# Interface replacements in a minibinder against YdaF

Target, the putative bacterial ribosomal N-acetyltransferase YdaF: MSAPVGKTPEQWEGAGVRLRAFVRADETDLVAAFADAAITTWNPGPPEGPTAFVAERNDWSTGTHASWAVAAPAPGGEPGRLLGSVSLHKIDLTQGDAEIGYWVAPWARGRGVGAAAAAAAAAYGFARLGLHRVHLFHAVENHASCAVATRAGFLLEGTLRQSFRYPDGHRHDEHLHARLVTDPLSR

Starting binder, 68 residues: DDFDDFDLDEAAENFDEYFERYRDYFGPGAAKARDYLRERYSDEDEYYRARRALFESLYYSYRDRRRR

The two are predicted to dock like this:
Amino acid sequence: MSAPVGKTPEQWEGAGVRLRAFVRADETDLVAAFADAAITTWNPGPPEGPTAFVAERNDWSTGTHASWAVAAPAPGGEPGRLLGSVSLHKIDLTQGDAEIGYWVAPWARGRGVGAAAAAAAAAYGFARLGLHRVHLFHAVENHASCAVATRAGFLLEGTLRQSFRYPDGHRHDEHLHARLVTDPLSR
Amino acid sequence: DDFDDFDLDEAAENFDEYFERYRDYFGPGAAKARDYLRERYSDEDEYYRARRALFESLYYSYRDRRRR
């Protein structure tokens, strides 16, 4: 049973991370994160700056995306430091499908944050939206994204030849990974 | 290597000095991010936090490049 996203962000916890709305305090960390080439090679920076990025990511009213700041669980209710971002986009409730995208801030790397965020967003898609499938693409050369997808239980389905031009200006082959609602959790 | 032993709070307090000191360790985009911060923050506590976050990001980015 599919259900549309809300008009504003819904908090979600899973896999040891908290998926929350972006907050004004995230803007300094967004600038800092987008100074990192490992992020900007594969993800376009916020062209209108971090304030517009926060506003855009927090506006779920089109029903086509759910986007979150990734943070640690917050027993005191504080926002917590930005660890990365994860989004469901191209949400198609008729087909029960969505695409996942993610990045991890430089100060949060090596701690499993990316895989936790991708797993938590997939769980939201399955449990809250009633999706059947979530998928992602990554450039073959983006080994960090591949490791995240694999660890989060997204199975490799194929390689697409020169299917997308990335911010580095080059067309890259891409891996397609997907996860189904019926997949085993321990995989 | 000096960049592995710096004090992050001292770097944020003395940002221009530390930025020039370690400039050769940074990747592209560092100067643009620094210039952005100078234009965006009038509150000193927010500006301090922004400088600290940027320097930390530049350090971890450098560390990631060394591991490849």

The target site is mostly helical. It runs from Arg24 to Thr40 and also takes in Gly49, Pro50, Arg81, Pro106, Trp107 and Arg109, mixing nonpolar surface with charges of both signs.

All structures and binding outcomes here are computed, and none has been tested by experiment. Each variant is built on and compared with the template, the best design so far. The first template is the starting binder, which cannot be placed reliably on the target.

## L58N

The L58N variant is predicted to lose affinity. With either leucine or asparagine at this helix 4 position, the binder has no dependable placement, so contacts cannot explain the loss. The template stays.

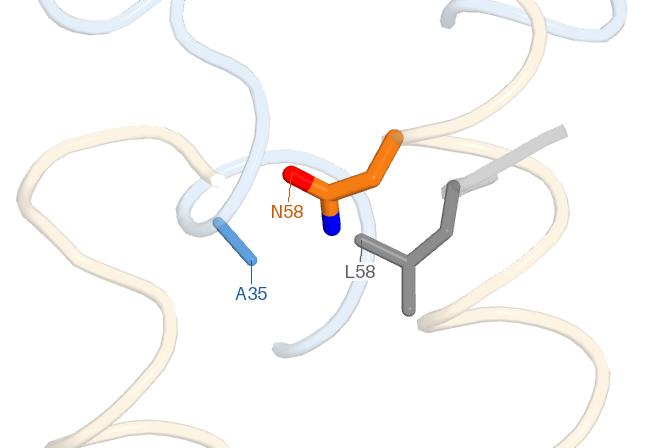
L58N near target Ala35, with the old side chain gray, the new one orange and the target blue. Each close-up shows one of several predicted models, with close polar atoms joined by dashes; the description keeps to bonds found in a majority of the models.

## Y25H/G29N

The prediction is that Y25H/G29N strengthens binding. The binder now takes a defined position, with Asn29 in helix 3 resting against target Ala35 and hydrogen bonding to target Thr40. Glycine has no side chain to offer there. Binder His25, in helix 2, makes no lasting contact, but its share cannot be separated. Both replacements enter the template.

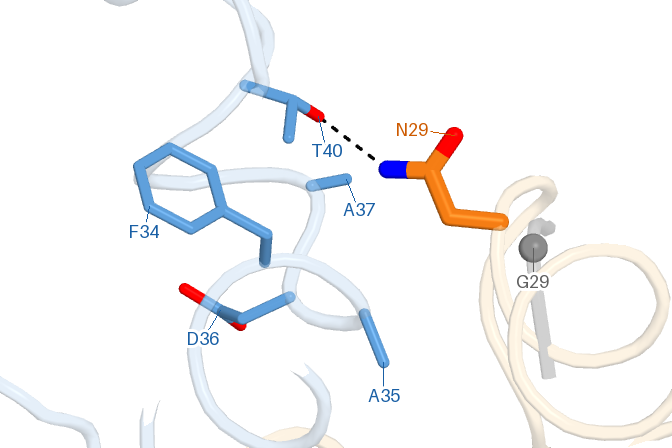
G29N beside target Phe34, Ala35, Asp36, Ala37 and Thr40.

## F19W/R23K/S42T

With F19W/R23K/S42T, the computed outcome for binding is an improvement. Binder positions 19 and 23 in helix 2 and 42 in a loop have no stable target contact before or after, leaving the gain unexplained. All three are carried forward.

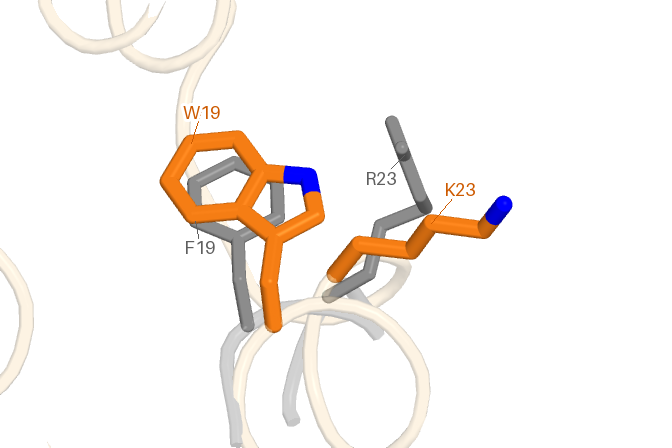
F19W and R23K, with no target residue near enough to draw.

## L37P/R49E/A53T

The L37P/R49E/A53T variant is expected to lose much of its affinity and is dropped. In the template, Leu37 lies against target Val31, while Arg49 and Ala53 in helix 4 graze the region around target Thr28. The variant has no reliable placement. Proline may disrupt helix 3, or threonine may crowd the interface.

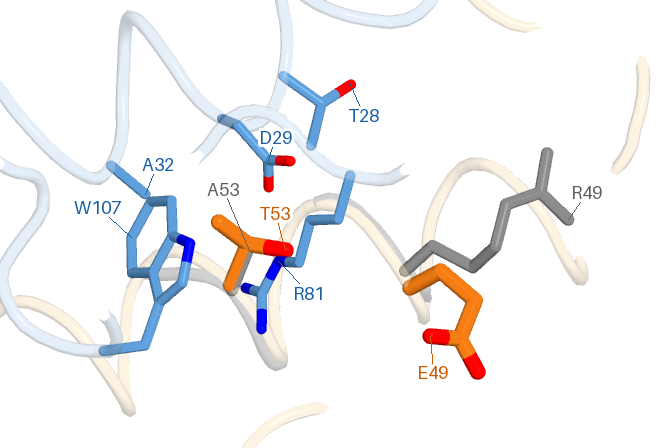
A53T and R49E laid onto the template's pose, near target Thr28, Asp29, Ala32, Arg81 and Trp107.

## N29L/Y36F/S61N

N29L/Y36F/S61N makes for a far worse predicted binder, and the template stays. The binder no longer docks convincingly. Leucine cannot make binder Asn29's hydrogen bond to target Thr40. The other replacements alter binder Tyr36, which covers target Val31 and Pro50, and binder Ser61, which hydrogen bonds to target Asp36. Any of the three could contribute.

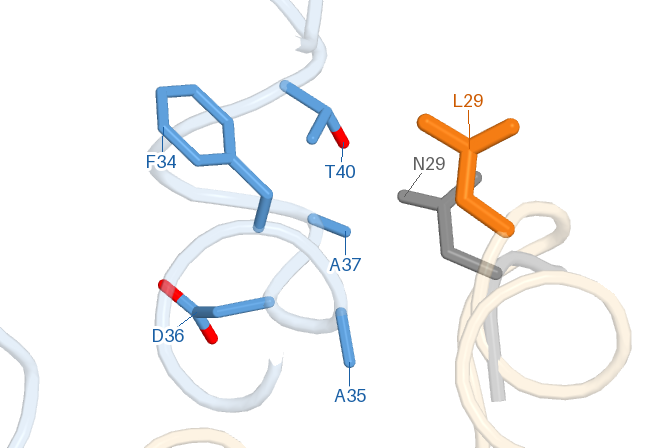
N29L beside target Ala35, Asp36 and Thr40.

## E56R

For E56R, predicted binding is greatly weakened relative to the template, which stays. Binder Glu56 in helix 4 forms a salt bridge with target Arg81 and leans on target Trp107. With arginine, no clear binding mode remains, probably because like charges replace an attractive pair.

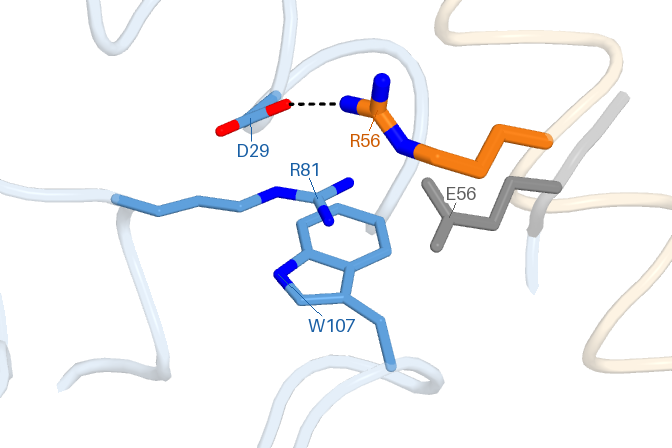
E56R near target Asp29, Arg81 and Trp107.

## R40F/A50L/L54S

The R40F/A50L/L54S variant loses a great deal of modelled affinity and is set aside. Template Arg40 in helix 3 pairs with target Glu27 and hydrogen bonds to target Thr51. In helix 4, Ala50 skims target Thr28, and Leu54 skims target Ala32 and Ala35. The variant's position is uncertain, perhaps through lost polar contacts or added bulk at binder position 50.

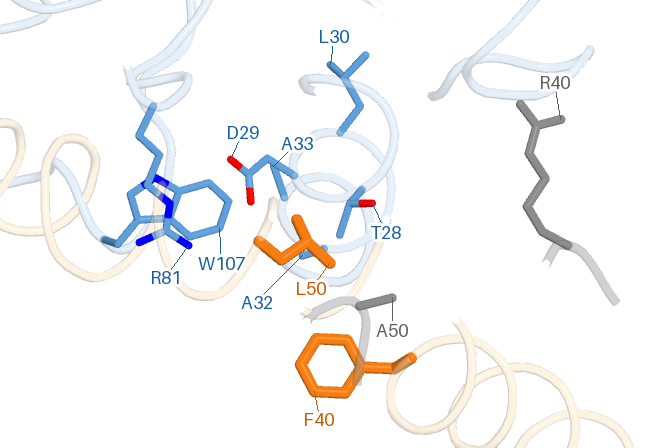
R40F and A50L laid onto the template's pose, with target residues including Thr28, Asp29 and Ala32.

## Y36W/L58I

The expectation is that Y36W/L58I leaves binding about unchanged. Binder Trp36 keeps tyrosine's contacts with target Val31 and Pro50, and its larger ring also reaches target Glu27. However, binder Ile58 gives up a faint contact with target Ala35, and binder Asn29 loses its hold on target Ala35 and Thr40. Gains and losses may cancel. The template stays.

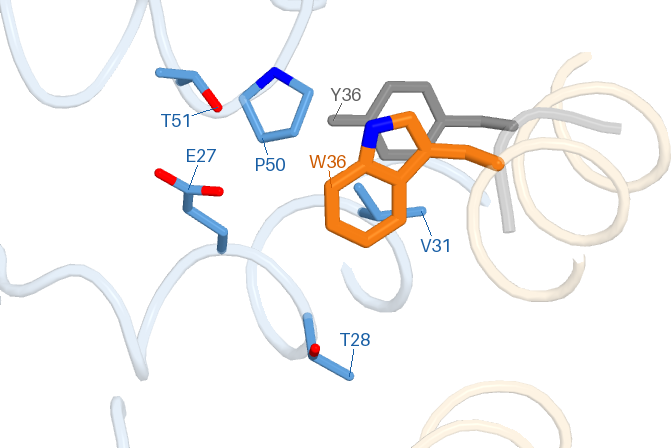
Y36W against target Glu27, Val31 and Pro50.

## S57A/S61A

With S57A/S61A, the computed outcome is essentially no change, and the template keeps both helix 4 serines. Binder Ala57 loses a hydrogen bond to the backbone of target Ala32, but still touches target Ala32 and Trp107 and adds Pro106. Binder Ala61 sits against target Asp36 instead of hydrogen bonding to it. A close fit may matter more here than the hydroxyl groups.

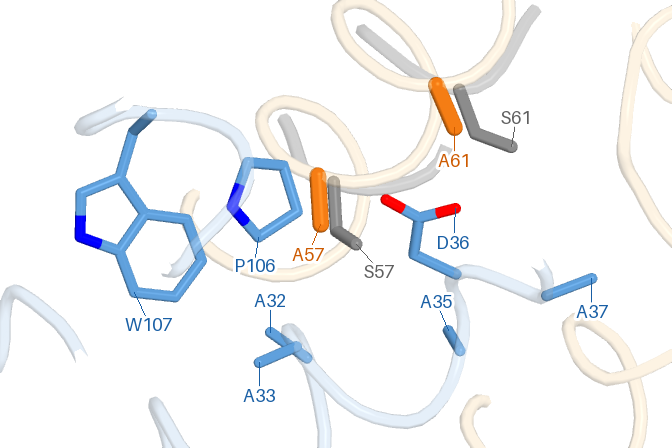
S57A and S61A near target Ala32, Asp36, Pro106 and Trp107.

## Y36R/A53L/S57Q

The Y36R/A53L/S57Q variant is expected to lose affinity heavily and is not kept. It puts a charge where binder Tyr36 meets nonpolar target Val31 and Pro50, and enlarges two small binder residues facing target Ala32. No trustworthy complex results, plausibly because of mismatched chemistry, crowding or both.

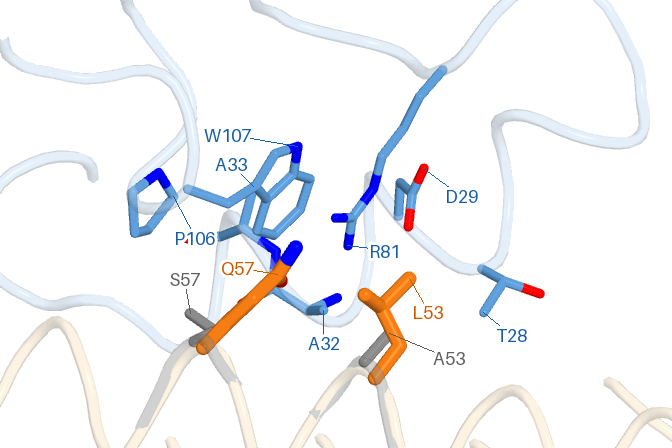
S57Q and A53L laid onto the template's pose, near target Ala32, Arg81 and Trp107.

## Y36N/L58Y/D64P

Y36N/L58Y/D64P makes for a much worse binder in the model, so the template stays. The variant, which cannot be placed with confidence, lacks both the ring over target Val31 and Pro50 and binder Asp64's salt bridge to target Arg109. Proline may also distort helix 4, while the effect of binder Tyr58 near target Ala35 is unknown.

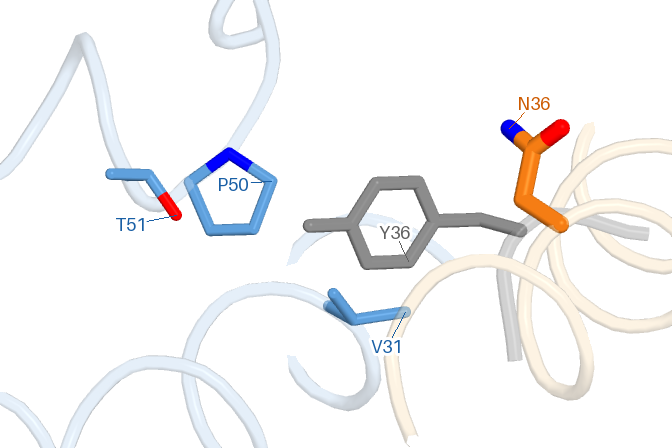
Y36N laid onto the template's pose, beside target Val31, Pro50 and Thr51.

## E56W

For E56W, predicted binding is sharply weakened, and the template keeps Glu56. Tryptophan cannot form the salt bridge to target Arg81, and docking becomes unreliable despite the nearby ring of target Trp107. Together with E56R, this suggests that the position needs a negative charge, less bulk or both.

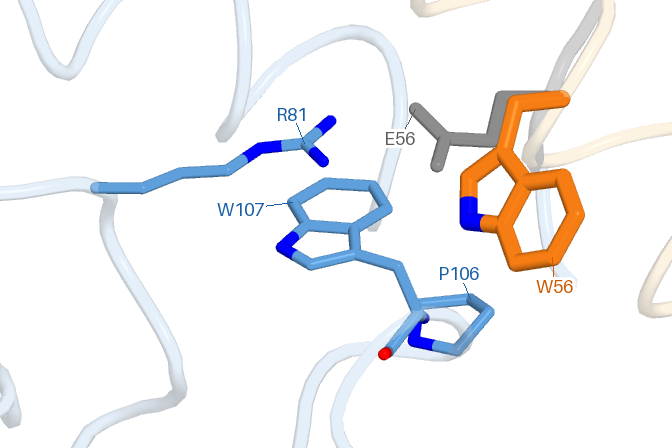
E56W laid onto the template's pose, near target Arg81, Pro106 and Trp107.

## N29D

The N29D variant loses much of its predicted affinity and is dropped. Binder Asn29's contacts with target Ala35 and Thr40 give way to an undefined binding mode. Aspartate is similar in size, so the likely causes are its lack of a side-chain hydrogen bond donor or its negative charge near target Asp36.

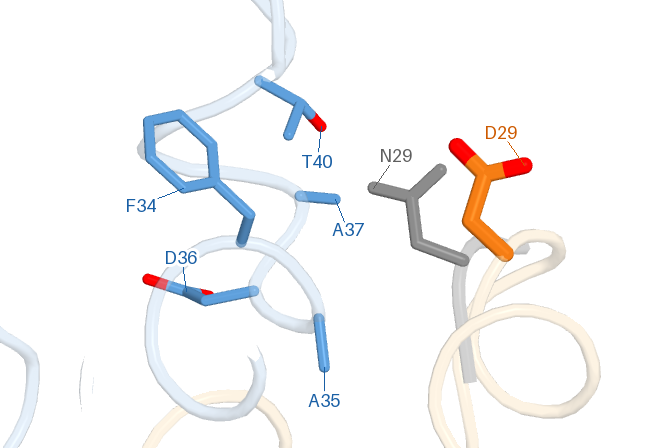
N29D laid onto the template's pose, beside target Ala35, Asp36 and Thr40.

## L58N on the current template

The prediction is that L58N strengthens binding, and it joins the template. Binder Leu58 only brushes target Ala35, and asparagine makes no persistent contact, so the contacts do not account for the gain. The same replacement fares worse in the starting binder, showing that its effect depends on the surrounding sequence.

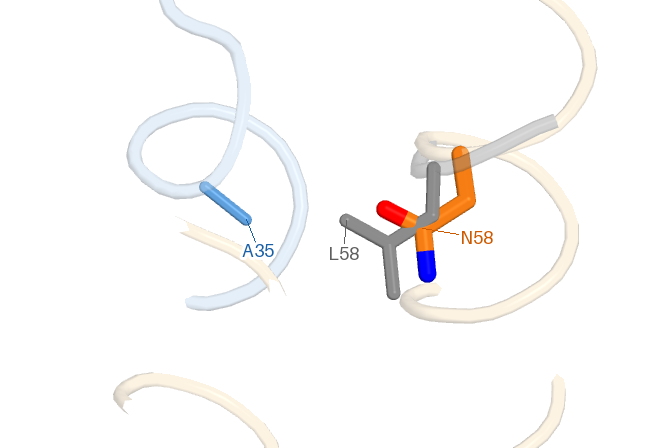
L58N near target Ala35.

## P28E/Y41F/A53E

With P28E/Y41F/A53E, the computed outcome is a steep decline, and the template stays. Its loop residues Pro28 and Tyr41 rest on target Ala37 and Thr28, respectively, whereas the variant has no settled placement. Glutamate at binder position 53 may be too large or may repel target Asp29, but the loop replacements could matter too.

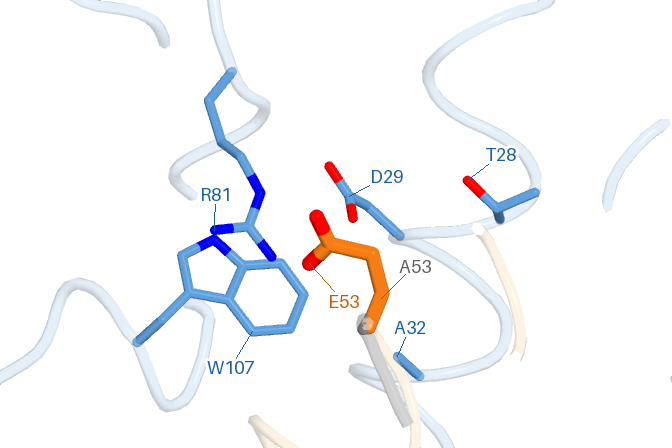
A53E laid onto the template's pose, among target Thr28, Asp29, Ala32, Arg81 and Trp107.

## R49D/N58L/Y62E

The R49D/N58L/Y62E variant is expected to lose affinity and is not kept. Binder Arg49's slight contact with target Thr28 disappears, and none of the new helix 4 residues engages the target steadily. Elsewhere, binder Tyr41 trades packing for a hydrogen bond with target Thr28, and binder Asn29 lets go of target Ala35 and Thr40. That loss and the reversal of L58N may both contribute.

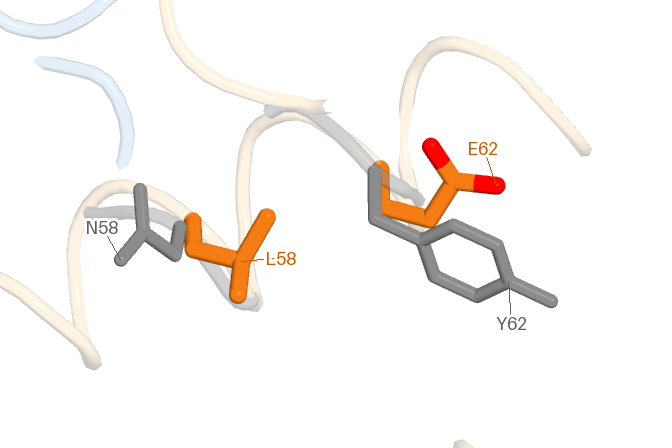
N58L and Y62E, with no target residue near enough to draw.

## E44P/R51K/R66K

E44P/R51K/R66K makes for a better predicted binder, and all three replacements are kept. These helix 4 positions have no consistent target contact before or after, and binder Arg40 loses its salt bridge to target Glu27. The contacts leave the improvement unexplained.

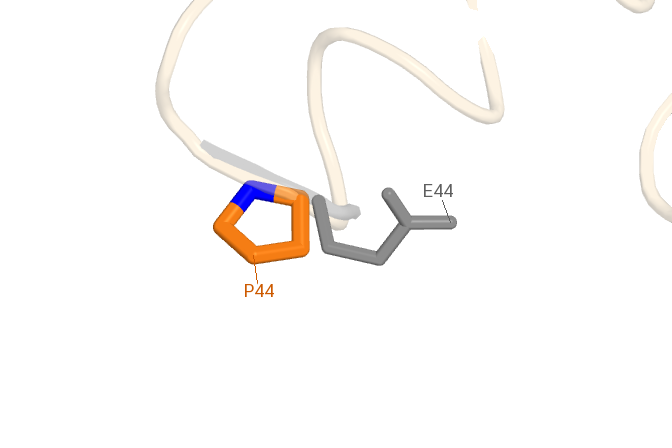
E44P, with no target residue near enough to draw.

## Final design: F19W/R23K/Y25H/G29N/S42T/E44P/R51K/L58N/R66K

The best design overall has a confidently modelled interface and is predicted to bind far better than the start.

Final binder: DDFDDFDLDEAAENFDEYWERYKDHFGPNAAKARDYLRERYTDPDEYYRAKRALFESNYYSYRDRKRR

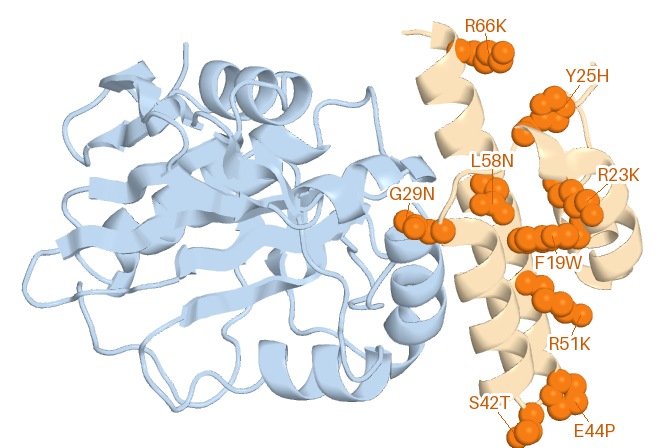
The final complex, with the target pale blue, the binder pale orange and side chains that differ from the start as orange spheres.

## What the predictions favor against YdaF

The clearest preferences, each backed by single replacements, are binder Glu56 against target Arg81 and Trp107, and the neutral amide of binder Asn29 against target Ala35 and Thr40. Binder Glu46 and Asp64 add salt bridges to target Arg24 and Arg109, though neither is tested alone.

For packing, the predictions favor an aromatic ring at binder position 36 over target Val31 and Pro50, and small side chains at binder positions 50, 53, 57 and 61. These preferences rest on combined replacements. Binder Pro28, Leu37, Tyr41 and Tyr60 complete the interface, and asparagine is preferred to leucine at 58 in the later template.

The predictions argue against a positive or bulky residue at binder position 56 and aspartate at 29. Less certainly, they disfavor enlarging the small helix 4 residues, removing the ring at 36, and placing proline at the helical contact positions 37 and 64.